# Stepwise mutation of a minibinder against a DUF4326 domain-containing protein

The target was a bacterial DUF4326 domain-containing protein.

Target sequence: MSDTKTTVVHNQHNEYDVYIGRAVPEAGLEASKWGNPIVLADDSDEERKRVIVEYRAWVLEQPELMGALSELRGLRLGCWCAPKLCHGDVLAELADRTSI

Starting binder sequence: SRRRRARRAIRLLRRLARALVAFLRRVARETDSEDEMRTAYSLALDTFLLSVAALKVLSRKERAELYAEAVDEIDRISDAWEERMRRAR

Predicted starting complex, target first:
Amino acid sequence: MSDTKTTVVHNQHNEYDVYIGRAVPEAGLEASKWGNPIVLADDSDEERKRVIVEYRAWVLEQPELMGALSELRGLRLGCWCAPKLCHGDVLAELADRTSI
Amino acid sequence: SRRRRARRAIRLLRRLARALVAFLRRVARETDSEDEMRTAYSLALDTFLLSVAALKVLSRKERAELYAEAVDEIDRISDAWEERMRRAR
């Protein structure tokens, strides 16, 4: 495997390696530890940016998640939000930042 | 009082934000390296986010306002750098 970029894909339209979303029992999906605990109040670009910033602040304070970022490196992260910006974009950036 | 400490913390965090923005703006003017720019961006952003998170005297609303102010300016610098690289290619 090359040192390829970690990517975010829509889980309904693409094969993915790791699910990063909330529980969706209807689809047989259990909540991911990578799931975004920050709730969108609306679908505006401004609100989406707020949520992404707060997710980044939140995950930076989670030593278990920060220590597990290597699990994501080079993989396709499956979520419901792609191609819209989401917490998966934060995870992808952080995973690619670590060299190990 | 807690309100006085919160107001002081906000003033100091805004000074920090201005210093981080000035640092990032200088790097963005001087570098053509994507790695250098990405590193400076992440350093500025994460330093600020962690500093705000560490100061527990702040309310949730106060944190949100500080995040929005700084991140908007940091992102504008990053976007301008990307545009400069696009035009240079």

All structures and binding outcomes described here were computed rather than measured.

## Step 1. T39S, D46N and L49F

Three mutations were made in binder helix 2. T39 had no steady target contact, D46 formed salt bridges with target R56 and R97 and touched L60, and L49 lay against target R56, A57 and L60. The binder with T39S, D46N and L49F was predicted to bind far less avidly than the starting design. It could not be placed reliably on the target, and this step alone did not separate the mutations' effects.

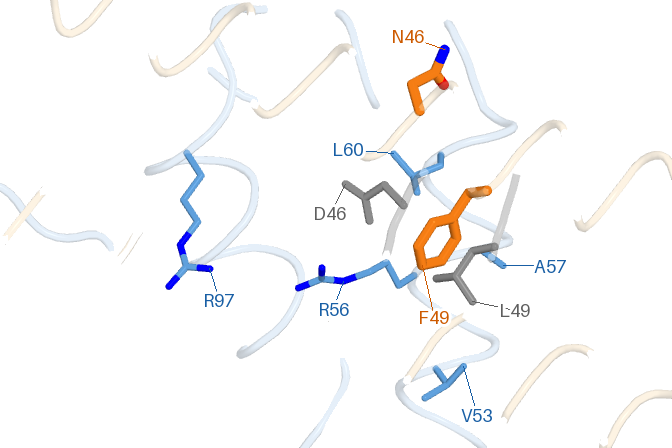
Binder L49F and D46N near target V53, R56, A57, L60 and R97, with old side chains gray, new ones orange and target residues blue. Only one of the repeated predictions is pictured each time, with dashes for its possible hydrogen bonds; a bond that most other predictions lack is treated as absent in the text.

## Step 2. D46N

D46N alone replaced the binder aspartate that paired with target R56 and R97. For this variant, predicted binding deteriorated sharply, and no dependable complex emerged. Asparagine is close to aspartate in size but neutral, suggesting that the negative charge mattered beside these arginines.

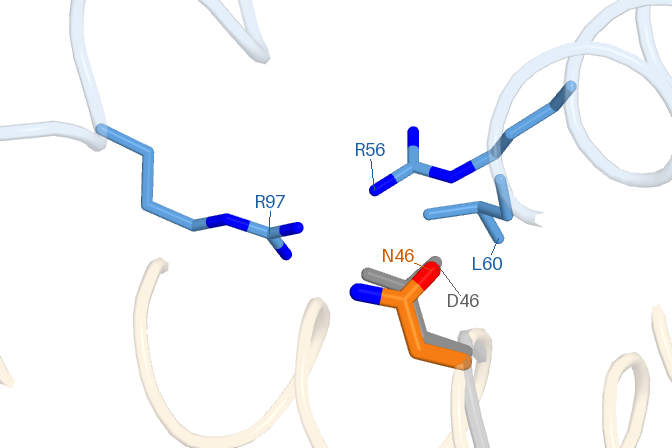
Binder D46N, overlaid on the earlier pose, with target R56, L60 and R97.

## Step 3. L49F

L49F alone enlarged the binder side chain resting on target R56, A57 and L60. With this mutation, the binder was expected to fall far short of the starting design. Its placement was uncertain; the rigid ring may have been hard to accommodate in the otherwise unchanged interface.

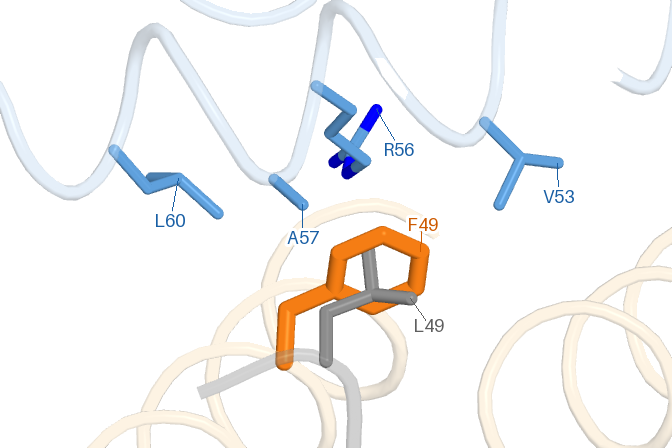
Binder L49F with target V53, R56, A57 and L60.

## Step 4. L49F, A64L and A68L

L49F was combined with A64L and A68L in binder helix 3, where A64 only grazed target E54 and A68 made no steady contact. Modelled target engagement improved greatly over the starting design, and all three mutations were carried forward.

F49 kept the leucine's contacts and added target V53, while L64 packed against target R50 and E54, and L68 against target K49 and V53. Binder Y41 and S42 gained packing with target E93, as did binder L43 with target R97. Binder D46 lost its salt bridge to target R56, and both it and binder L50 lost contact with target L60. The new leucines probably filled space around target V53 and the hydrocarbon stems of nearby charged residues. Since L49F alone had been unfavorable, one or both leucines appeared necessary for the gain, although individual contributions remained unresolved.

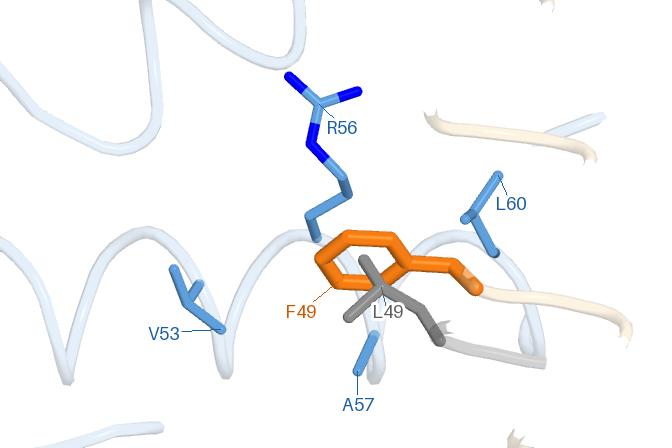
Binder L49F beside target V53, R56, A57 and L60.

## Step 5. R60K

R60K exchanged a basic residue in binder helix 3 that lightly touched target E54. The binder was predicted to bind about as avidly as the best design so far, and the mutation was not kept. Lysine made the same marginal contact, consistent with either positive side chain serving here.

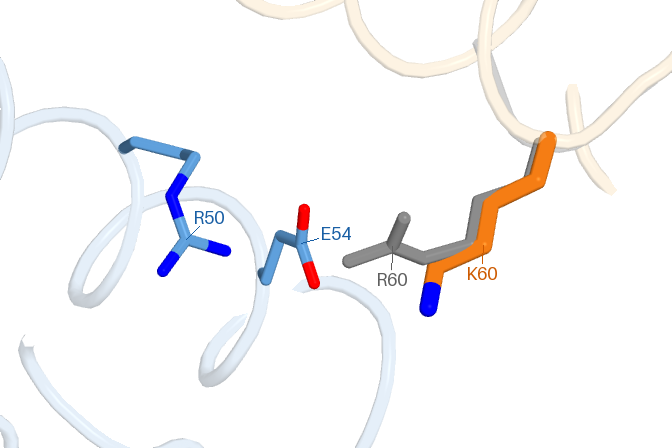
Binder R60K with target R50 and E54.

## Step 6. R38W, L68Q and D72W

Before these mutations, binder R38 formed a salt bridge with target D96 near the like-charged K5, binder L68 packed against target K49 and V53, and binder D72 paired with K49. For the triple variant, computed binding deteriorated greatly, with no reliable binding arrangement. A more polar residue at 68, loss of the acid at 72 or the bulk of the tryptophans could each have contributed.

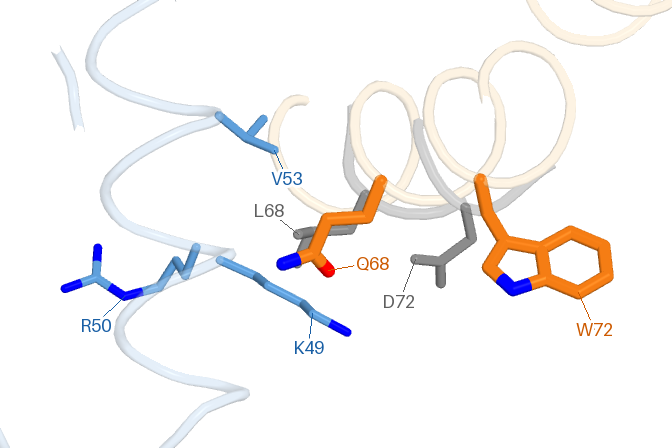
Binder L68Q and D72W with target K49, R50 and V53.

## Step 7. L45Q

L45Q put a polar amide in place of the binder helix 2 leucine that lay against target R56. With it, the binder was expected to underperform the best design so far. Q45 still packed against R56, so the contacts did not explain the decline. Leucine may simply have better suited the arginine's hydrocarbon stem.

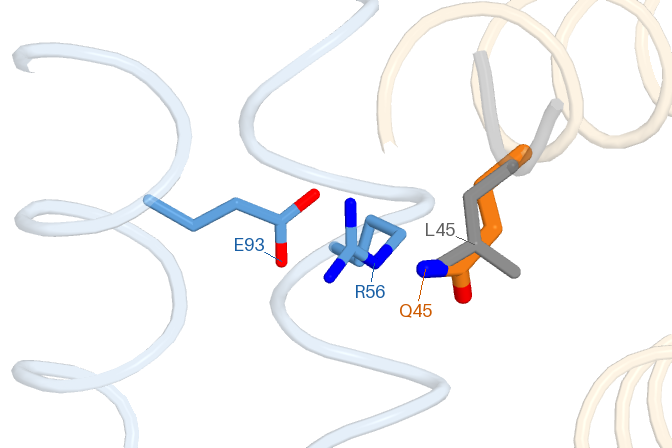
Binder L45Q with target R56 and E93.

## Step 8. L64D

L64D introduced an acid where the binder leucine rested on target R50 and E54. Predicted engagement was greatly reduced relative to the best design so far. D64 lost that packing and sat close to the likewise negative E54. Repulsion and poorer coverage probably outweighed any attraction to R50.

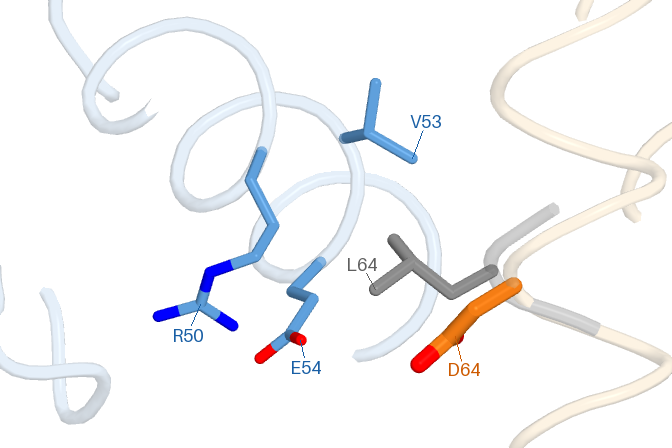
Binder L64D with target R50, V53 and E54.

## Step 9. D46I

D46I placed a branched hydrophobic residue where the binder aspartate packed against target R97 and formed a salt bridge with it. The binder was predicted to bind far less avidly than the best design so far, and its position on the target was unresolved. Together with D46N, this pointed to a need for charge that neither a polar nor a nonpolar neutral residue met.

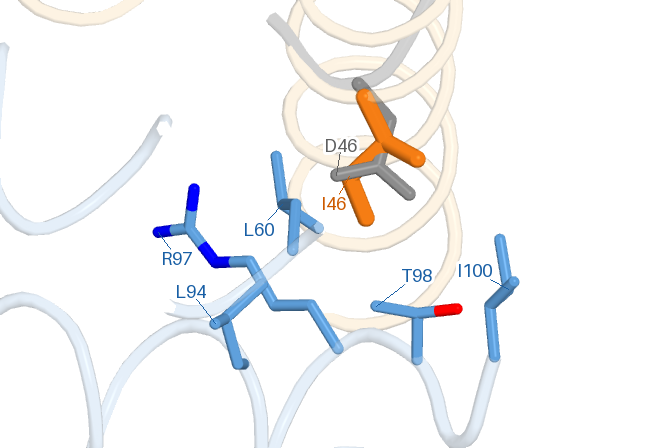
Binder D46I with target L60, L94, R97 and T98.

## Step 10. A53E

A53E lengthened a residue in binder helix 2 that just brushed target E61. For this variant, modelled binding deteriorated sharply. No trustworthy pose was obtained, but repulsion from E61 or crowding by the longer side chain was a plausible cause.

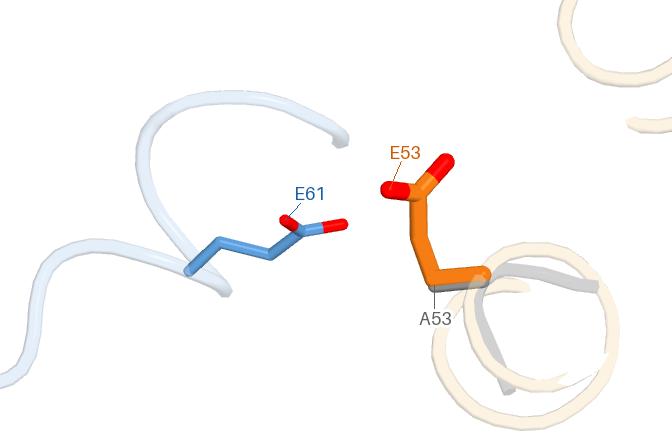
Binder A53E, overlaid on the earlier pose, with target E61.

## Step 11. R63K

R63K altered a position in binder helix 3 with no steady target contact. With this mutation, the binder was expected to track the best design so far closely, and the change was not retained. K63 also made no lasting contact, which probably explained the neutral result.

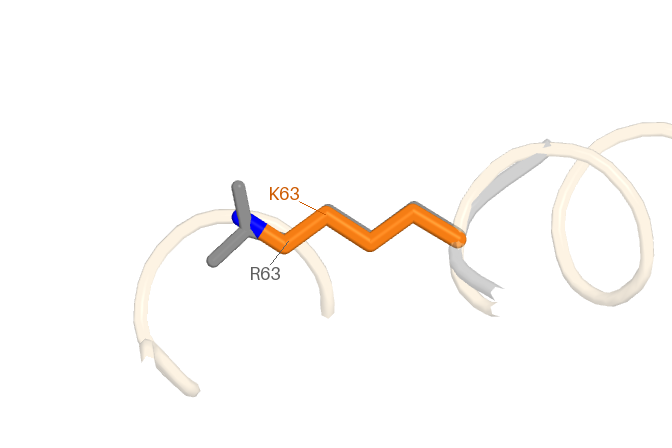
Binder R63K, with no target residue near enough to be drawn.

## Step 12. R38L

R38L removed the binder helix 2 arginine that paired with target D96 but lay near the positive target K5. Predicted engagement improved relative to the best design so far, and the mutation was carried forward.

L38 packed against target D96 and R97. Neighboring binder T39 now touched target T98 and hydrogen-bonded to its backbone, and binder D46 regained contact with target L60. Relief of repulsion and closer packing apparently more than repaid the lost salt bridge.

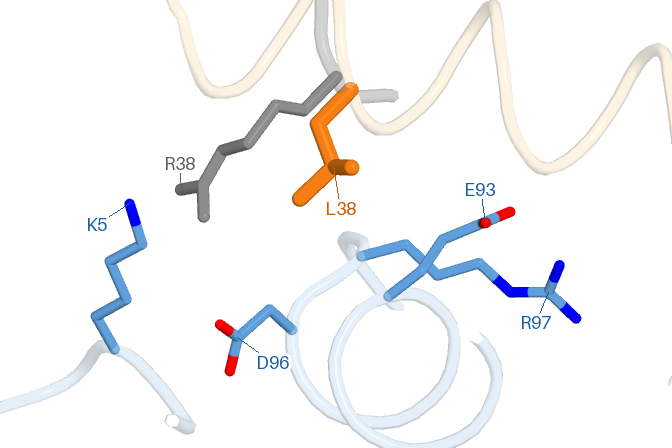
Binder R38L with target K5, E93, D96 and R97.

## Step 13. L38I, L45F and L68E

Three binder leucines were mutated: L38, which touched target D96 and R97; L45, which touched target R56; and L68, which touched target K49 and V53. The resulting binder was predicted to bind far less avidly than the best design so far. No convincing complex formed in the prediction. Altered shape at 38 or 45, or a charge beside the nonpolar target V53, might have disrupted the fit.

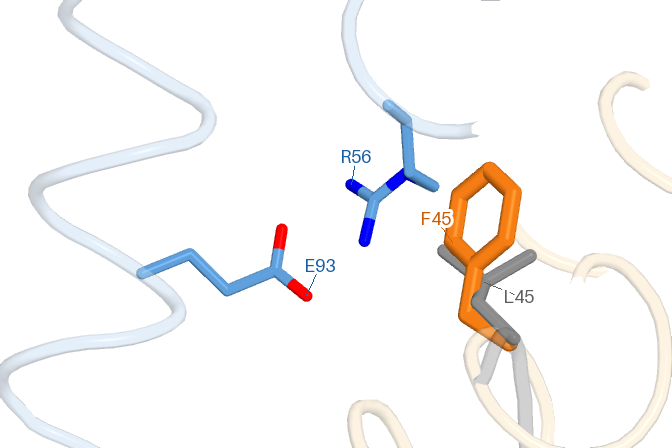
Binder L45F, overlaid on the earlier pose, with target R56 and E93.

## Step 14. T39Q, S42W and D72Q

These mutations replaced three polar binder residues. T39 hydrogen-bonded to the backbone of target T98, S42 hydrogen-bonded to and packed against target E93 and R97, and D72 paired with target K49. For this variant, predicted binding deteriorated greatly.

The binder shifted on the target. Q39 and Q72 made no steady contacts, and W42 touched E93 and R97 without the hydrogen bonds. Binder L38, Y41 and L43 lost their packing with target D96, E93 and R97, respectively. The lost polar interactions had probably helped position the helices, but no single mutation could be blamed from this step.

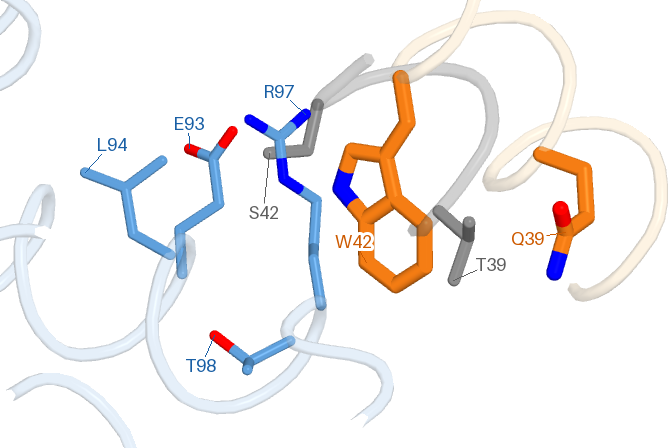
Binder S42W and T39Q with target E93, L94, R97 and T98.

## Step 15. E34D, D46N and F49K

Before mutation, binder E34 grazed target K5, binder D46 paired with target R97 and touched L60, and binder F49 covered target V53, R56, A57 and L60. With all three changes, the binder was expected to fall far below the best design so far. It had no well-defined placement. D46N had already been unfavorable alone, and lysine probably suited the largely nonpolar patch beside R56 poorly; the effect of E34D was unknown.

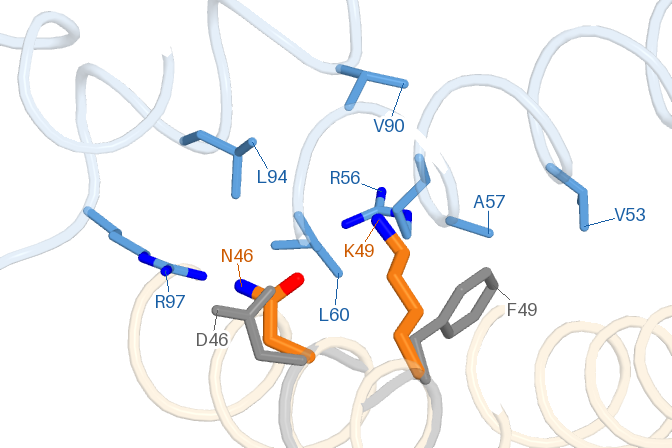
Binder F49K and D46N, overlaid on the earlier pose, with target V53, R56, A57, L60 and R97.

## Step 16. S42W

S42W alone replaced the small binder serine that hydrogen-bonded to target E93 and R97. Computed engagement was greatly reduced relative to the best design so far. W42 still touched both residues, but the hydrogen bonds disappeared, as did the contacts of binder L38 with target D96 and binder T39 with target T98. The bulky ring probably displaced this stretch of helix and could have accounted for much of the loss in step 14.

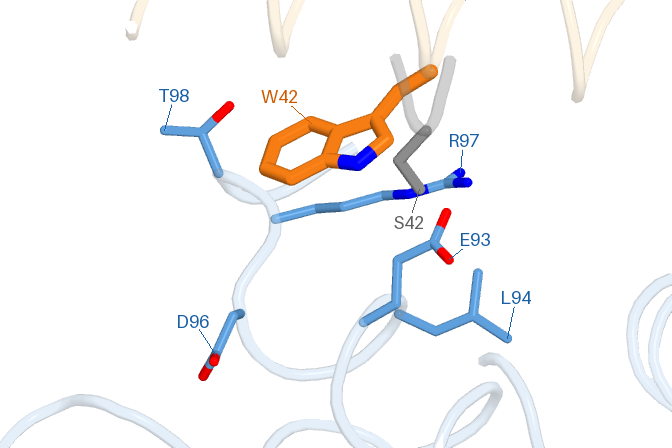
Binder S42W with target E93, L94, D96, R97 and T98.

## Step 17. L38Q

L38Q put a neutral polar residue where the binder leucine packed against target D96 and R97. The binder was predicted to bind less avidly than the best design so far. Q38 only skimmed target E93, binder T39 lost its contacts with target T98, and binder D46 no longer touched target L60. The benefit of R38L therefore seemed to involve nonpolar packing, beyond the removal of a positive charge.

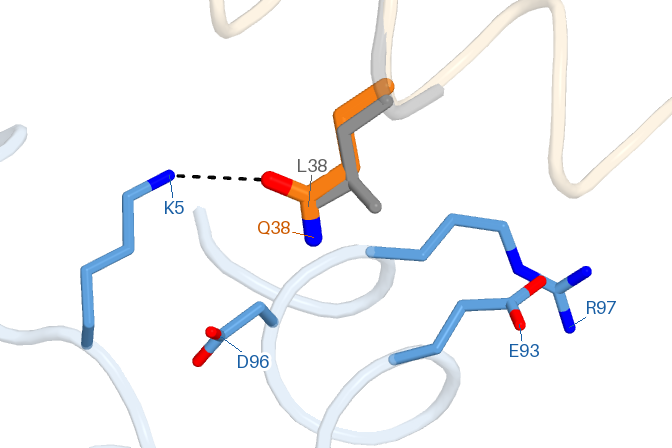
Binder L38Q with target K5, E93, D96 and R97.

## Step 18. T39Q, L45Q and F49W

These mutations replaced binder T39, which bonded to target T98; binder L45, which rested on target R56; and binder F49, which covered target V53, R56, A57 and L60. For this variant, modelled binding deteriorated sharply, and the binder's orientation was uncertain. L45Q had been unfavorable alone, and a lost hydrogen bond at 39 or an oversized ring at 49 may have added to the cost.

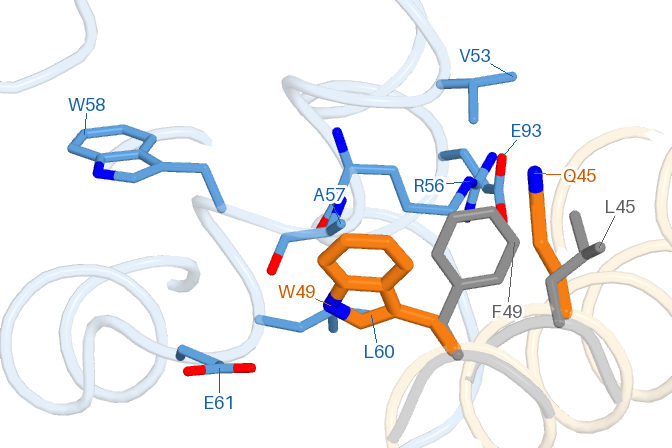
Binder F49W and L45Q, overlaid on the earlier pose, with target V53, R56, A57, L60 and E93.

## The final design and the target's preferences

The best design overall came from step 12 and carried R38L, L49F, A64L and A68L. Its interface was modelled with confidence, and it was predicted to bind far better than the starting design.

Final binder sequence: SRRRRARRAIRLLRRLARALVAFLRRVARETDSEDEMLTAYSLALDTFFLSVAALKVLSRKERLELYLEAVDEIDRISDAWEERMRRAR

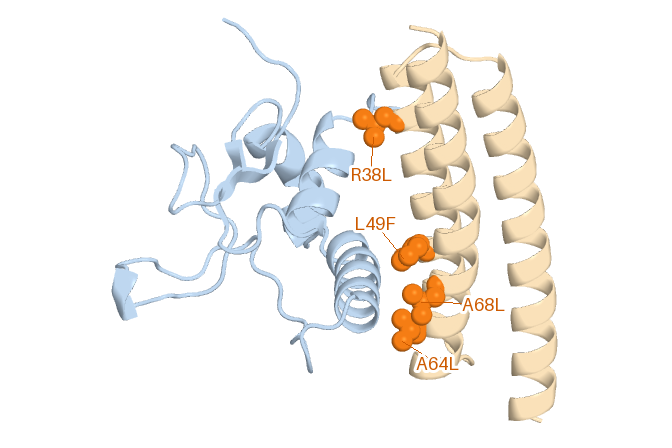
The final complex, with the target pale blue, the binder pale orange and side chains that differ from the start as orange spheres.

The predictions favored hydrophobic coverage of the target helix running from K49 to L60. Binder L45, F49 and L50 supplied it from helix 2, and L64, Y67 and L68 from helix 3, with phenylalanine at 49 favored only alongside the leucines at 64 and 68. Leucine was also preferred to arginine or glutamine at binder position 38, against target D96 and R97.

Around this packing, the predictions favored an acid at binder position 46 for target R97 and a small hydrogen-bonding residue at 42 for target E93 and R97. Binder T39 and D72 added polar links to target T98 and K49, though neither was mutated alone, and binder positions 60 and 63 accepted arginine or lysine. The binder changes to avoid, by these predictions, were neutralizing D46, adding bulk at 42, replacing L38 or L45 with glutamine, and placing acids at 53 or 64, next to target E61 and E54.